How can a small protein hold a surface where greasy helical side chains sit beside charged groups and a strand's polar backbone? That is the problem posed by the sulfur relay protein TusB/DsrH from Pasteurellaceae, here paired with a 69-residue minibinder.

Target sequence: MLYTFSESHYSQTELENYFSQITPNDAVVLWQSAVILAVKYPQLLSQYAQQIYLLEIDIQARGLTEIIQTTLPTIKQLTLSQFVALTEQYYPQLAL

Starting binder: SKIYVLDLPDVHRELLKILKQILKVNEDPSEENKKKLDDLIDSFKEEQKDAKKRNLEYAFYMMSAIYNQ

Computed backbone of the complex, before any changes:
Amino acid sequence: MLYTFSESHYSQTELENYFSQITPNDAVVLWQSAVILAVKYPQLLSQYAQQIYLLEIDIQARGLTEIIQTTLPTIKQLTLSQFVALTEQYYPQLAL
Amino acid sequence: SKIYVLDLPDVHRELLKILKQILKVNEDPSEENKKKLDDLIDSFKEEQKDAKKRNLEYAFYMMSAIYNQ
Repeated sequence: MLYTFSESHYSQTELENYFSQITPNDAVVLWQSAVILAVKYPQLLSQYAQQIYLLEIDIQARGLTEIIQTTLPTIKQLTLSQFVALTEQYYPQLAL
Repeated sequence: SKIYVLDLPDVHRELLKILKQILKVNEDPSEENKKKLDDLIDSFKEEQKDAKKRNLEYAFYMMSAIYNQ
């Protein structure tokens, strides 16, 4: 399963409900406005960091590069090309 | 809130071809690459016209989102 989040209007409880269903064969992508969730809930994202990817261009566009390097130093970031390649590896897919 | 789902293998495979071609057009906006993209999208619309609505909505959402990045 691929979970893709494009918006930032999730509570911690809503995200925990999605993230608690993640298996080792699942991945989460935060892109567009959803990269802000890494600033809102860094401890929650840290618990699932092995499954979470952030889209690099959306972090850069919002000036979040330094705060994410400081608070989530091990979280993976994707280029757009890497994101498209990732969508080949995971099925089914949800856009949330 | 809107939730889009991709759970049809044929839609997934055809969408991936289109997304890869969008990346090529972004890198090299030649008329050949643009025509290939248009042809892939036209083929997708005809081949997947009877696909479940939520899969088509997912596909067009992804195409638009990747194109506008």

All structures and outcomes here are computed predictions, unconfirmed by experiment. Replacements are always in the binder, and each mutant is compared with the parent, the best design so far.

Problem: Binder Ile66, in helix 3, nestles against target Trp31, Leu80 and Phe83. What does I66R do?

Solution: The calculation strongly disfavors it and finds no reliable pose. Burying a charge in this hydrophobic patch is the likely cost.

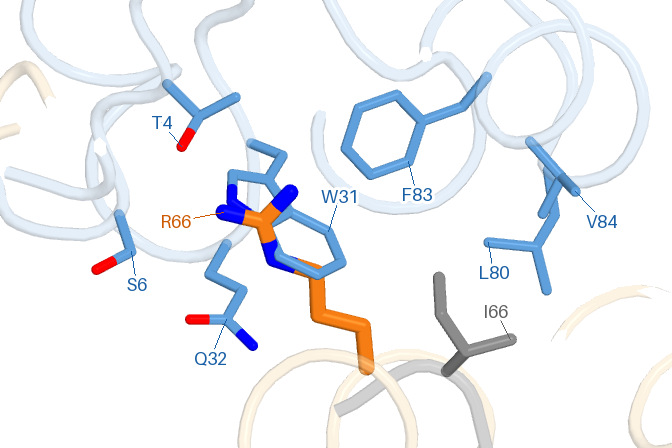
I66R overlaid on the parent's pose near target Trp31, Leu80 and Phe83, with the old side chain gray, the new orange and target residues blue. In every panel, a dashed line is a polar contact in that particular model; the text counts only contacts that most of the models share.

Problem: Binder Tyr4 pairs backbones with target Ala95. Binder His12 hydrogen-bonds to target Gln93 and the Thr87 backbone, and touches Glu88 and Tyr91. How does Y4V with H12E fare?

Solution: The pair is heavily disfavored, and the binder's placement becomes uncertain. Glutamate may be repelled by target Glu88, though either replacement could be responsible.

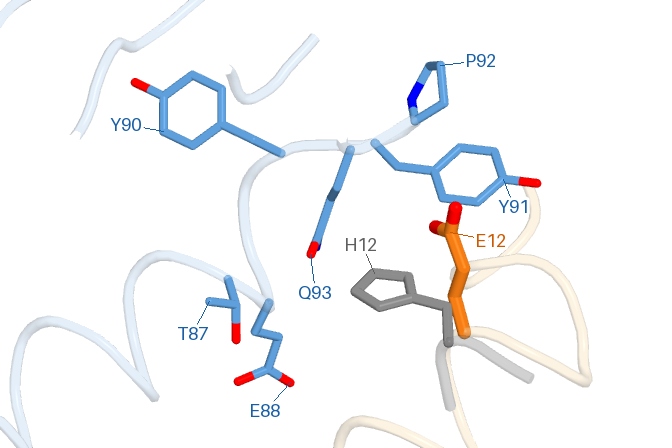
H12E overlaid near target Thr87, Glu88 and Gln93.

Problem: Binder Leu8, in a loop, makes a backbone hydrogen bond to target Tyr91, which binder His12 also touches. What follows from L8M with H12N?

Solution: This mutant is strongly disfavored, with no dependable complex. Asparagine may be too short to reproduce histidine's contacts, but this comparison cannot separate the replacements.

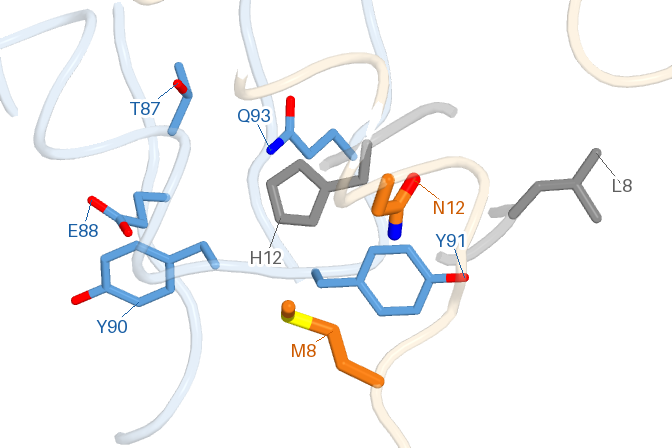
H12N and L8M overlaid near target Thr87, Tyr91 and Gln93.

Problem: Binder Pro9, at the start of helix 1, rests on target Tyr91. Can P9L serve?

Solution: Leucine is disfavored by a wide margin and yields no trustworthy pose. Proline's rigid ring probably both shapes the turn and fits against the aromatic side chain.

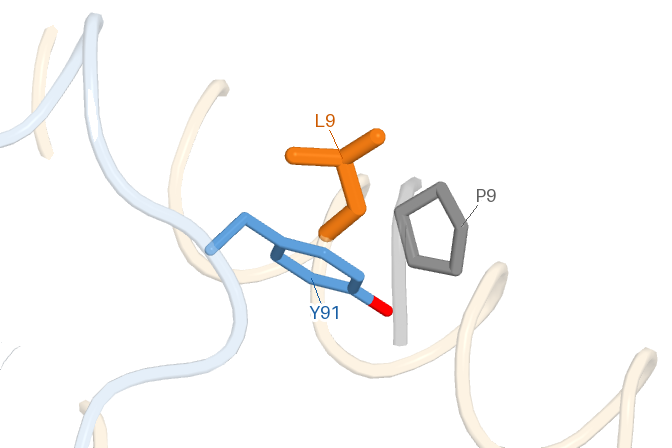
P9L overlaid beside target Tyr91.

Problem: Val5, on the binder's strand, lies against target Leu94. What is the effect of V5I?

Solution: The calculation sharply disfavors it and cannot place the binder confidently. The extra carbon may crowd the paired strands, but the contacts do not explain so large an effect.

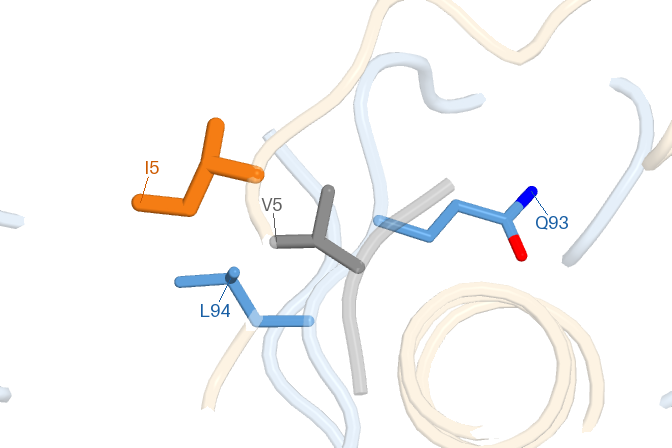
V5I overlaid near target Gln93 and Leu94.

Problem: In binder helix 1, Leu16 touches target Glu88, while Leu23 covers target Leu80, Ser81 and Val84. How does L16I with L23R compare?

Solution: It is strongly disfavored, and no convincing pose emerges. Arginine plausibly suits the largely nonpolar patch poorly, although isoleucine may contribute.

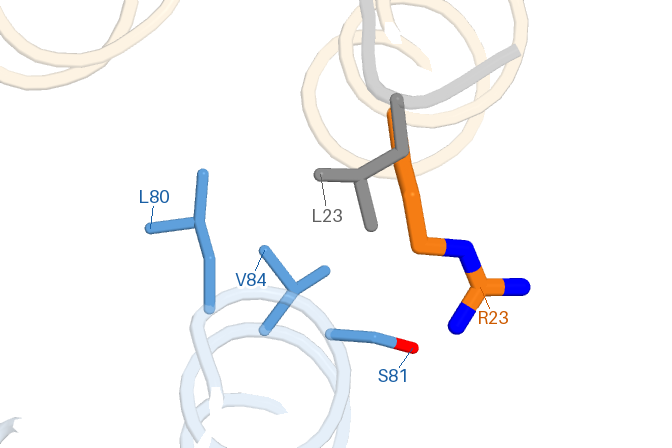
L23R overlaid near target Leu80, Ser81 and Val84.

Problem: Binder Leu8 meets target Tyr91 through a backbone hydrogen bond. What does L8M do alone?

Solution: It is strongly favored by the calculation and becomes the parent. Met8 keeps the same bond, so the contacts leave the gain unexplained. The result points to H12N as the liability in the earlier pairing.

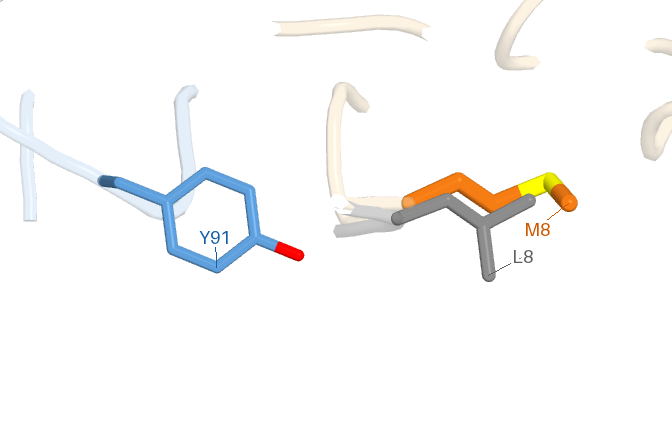
L8M beside target Tyr91.

Problem: Binder Leu19, in helix 1, leans on target Val84. What changes with L19F?

Solution: The calculation is essentially indifferent, so the parent keeps Leu19. Phenylalanine still meets Val84, while target Trp31 trades a contact with binder Tyr61 for one with Gln69. Either hydrophobic side chain seems adequate.

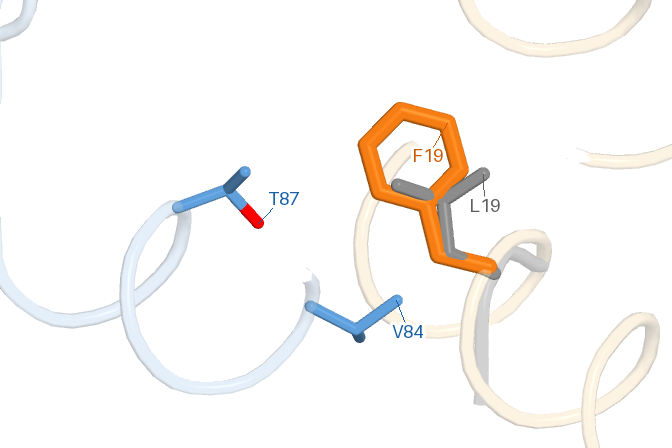
L19F near target Val84 and Thr87.

Problem: Binder Met8 and Pro9 both engage target Tyr91. How does M8H with P9Y fare?

Solution: The mutant is heavily disfavored and its pose is uncertain. Losing proline is a plausible cause, given P9L, but histidine's share is unknown.

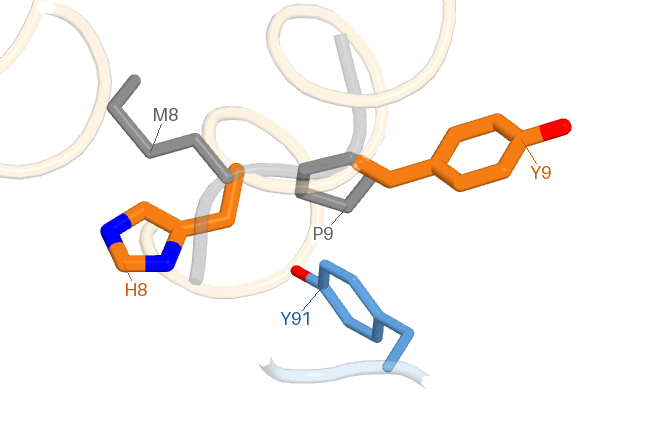
M8H and P9Y overlaid beside target Tyr91.

Problem: Ile3, just before the binder's strand, contacts target Leu94 and Leu96. What does I3E do?

Solution: The calculation strongly disfavors it, offering no reliable complex. A carboxylate presumably gives up water poorly when its only partners are leucines.

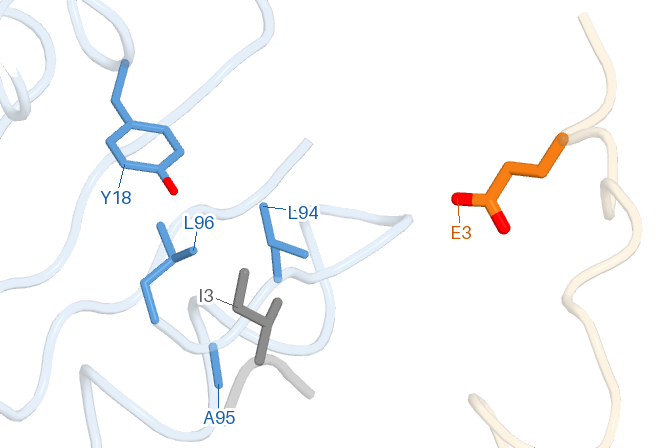
I3E overlaid near target Leu94 and Leu96.

Problem: Binder Met8 hydrogen-bonds to target Tyr91, and binder His12 to target Thr87 and Gln93. What comes of M8D with H12Y?

Solution: The pair is disfavored. Asp8 retains the backbone bond. Tyr12 bonds to the backbones of target Thr87 and Glu88, and touches Gln93 without hydrogen-bonding to it. That lost bond or the new charge may outweigh added packing on target Thr87 and Leu94.

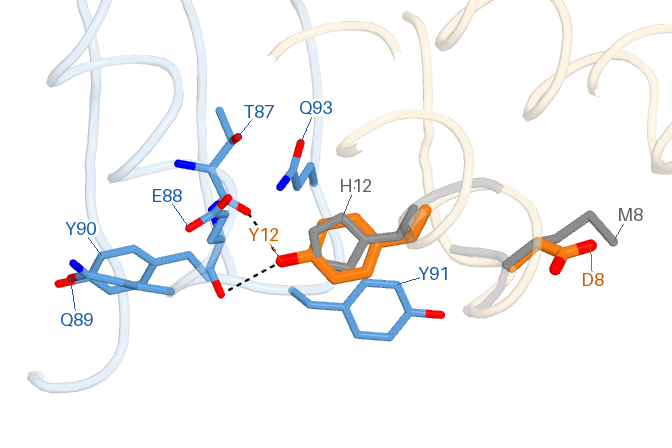
H12Y and M8D near target Thr87, Glu88, Tyr91 and Gln93.

Problem: Leu6, on the binder's strand, pairs backbones with target Gln93 and lies against it. How does L6H compare?

Solution: Histidine is strongly disfavored, leaving the placement in doubt. It could offer the same backbone bond, so the side chain's shape or polarity probably matters.

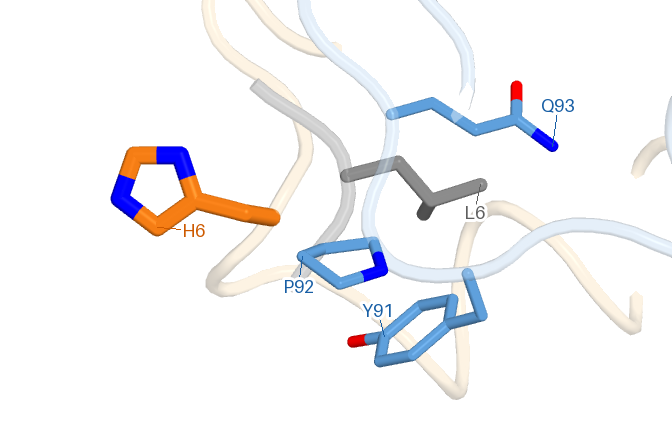
L6H near target Tyr91, Pro92 and Gln93.

Problem: In binder helix 1, Leu16 contacts target Glu88, and Asn26 only grazes target Leu80. What does L16V with N26K do?

Solution: The calculation favors this mutant, and both replacements join Met8 in the parent. Val16 still touches Glu88, and Lys26 now lies against Leu80. Binder Gln69 gains contact with target Leu55 and a hydrogen bond to Asp58, while binder Tyr61 leaves target Trp31. Lysine's long hydrocarbon stem may help, but neither replacement can be credited separately.

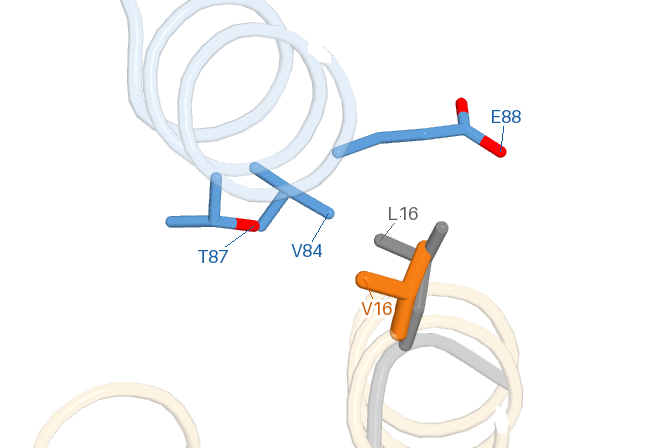
L16V near target Val84, Thr87 and Glu88.

Problem: Binder Val16 touches target Glu88, and binder Ala65, in helix 3, sits against target Trp31. How does V16K with A65V fare?

Solution: It is disfavored by a large margin, with no credible pose. Lysine might have paired with Glu88, but it could also repel binder Lys20, which already does so, or valine could crowd Trp31. The cause remains unresolved.

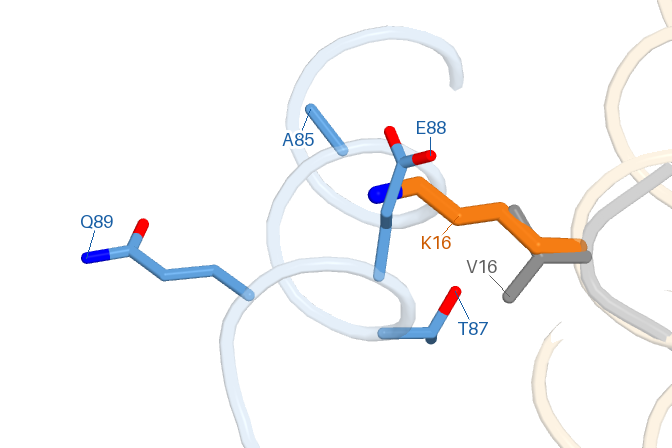
V16K overlaid near target Ala85 and Glu88.

Problem: Binder Leu6 both hydrogen-bonds to and rests against target Gln93. What does L6A do?

Solution: Alanine is strongly disfavored by the calculation. Both interactions with Gln93 survive, but binder Val5 loses contact with target Leu94. Leucine's bulk may help seat the strand.

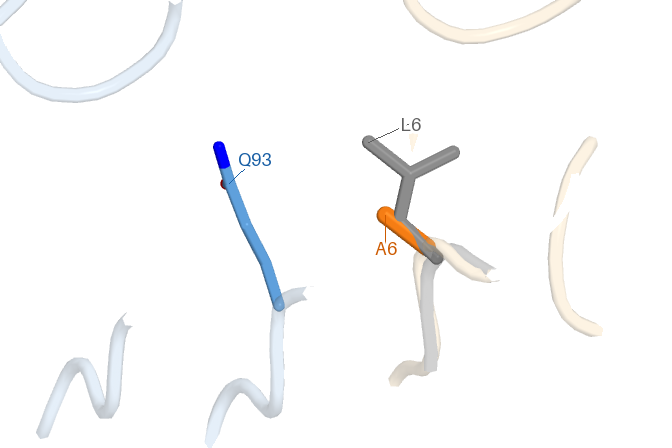
L6A beside target Gln93.

Problem: Binder Leu6 and Tyr58, the latter in helix 3, both touch and hydrogen-bond to target Gln93, and Tyr58 also covers target Ala95. What follows from L6Y with Y58T?

Solution: The calculation heavily disfavors the pair. Both hydrogen bonds vanish, with Tyr6 only brushing Gln93 and Thr58 scarcely reaching Ala95. Binder Met62 gains contact with target Thr87, but binder Tyr4, His12 and Tyr61 lose interactions with target Ala95, Glu88 and Ser6, respectively. The interface appears to loosen broadly, through either replacement or both.

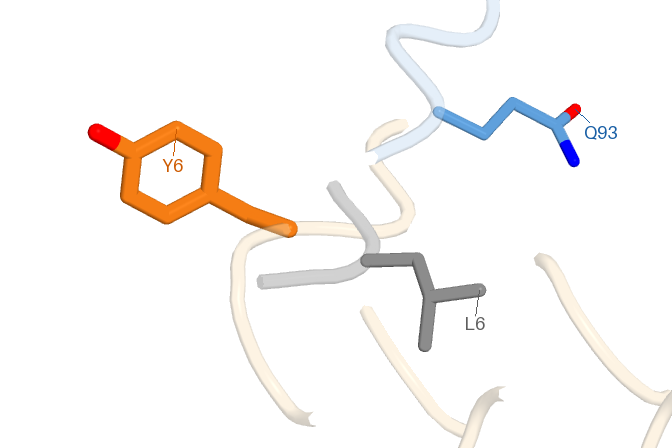
L6Y beside target Gln93.

The best design carries L8M, L16V and N26K, and the calculation strongly favors it over the start.

Final binder: SKIYVLDMPDVHRELVKILKQILKVKEDPSEENKKKLDDLIDSFKEEQKDAKKRNLEYAFYMMSAIYNQ

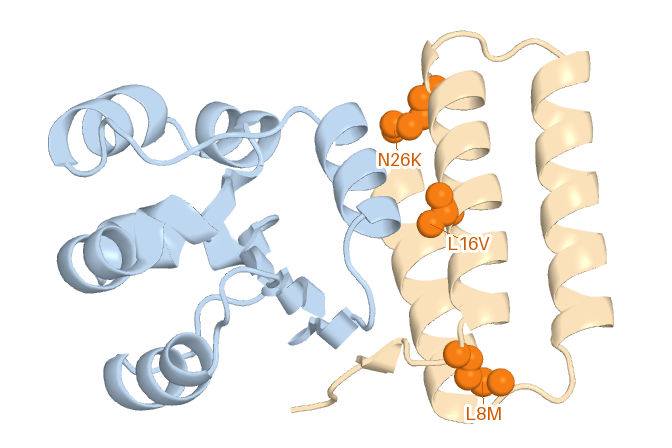
The final complex, with the target pale blue, the binder pale orange and the side chains from L8M, L16V and N26K as orange spheres.

The predictions favor a binder that pairs a strand with target Gln93 and Ala95, supported by hydrophobic side chains of particular shapes: binder Ile3, Val5 and Leu6. Around target Tyr91 they favor binder Met8 and Pro9, with His12 bridging target Thr87 and Gln93. Binder Ile66 supplies the nonpolar partner for target Trp31, Leu80 and Phe83, while binder position 19 accepts leucine or phenylalanine. Binder Val16 and Lys26 are favored together.

The best model also retains binder Leu23, Met62 and Ala65 on the nonpolar surface, Tyr58 bonded to target Gln93, and Lys20 in a salt bridge with target Glu88, though none is tested alone. The predictions argue against charge at binder positions 3 and 66, and probably 23, against replacing Pro9 or His12, and against reshaping the strand's Val5 or Leu6.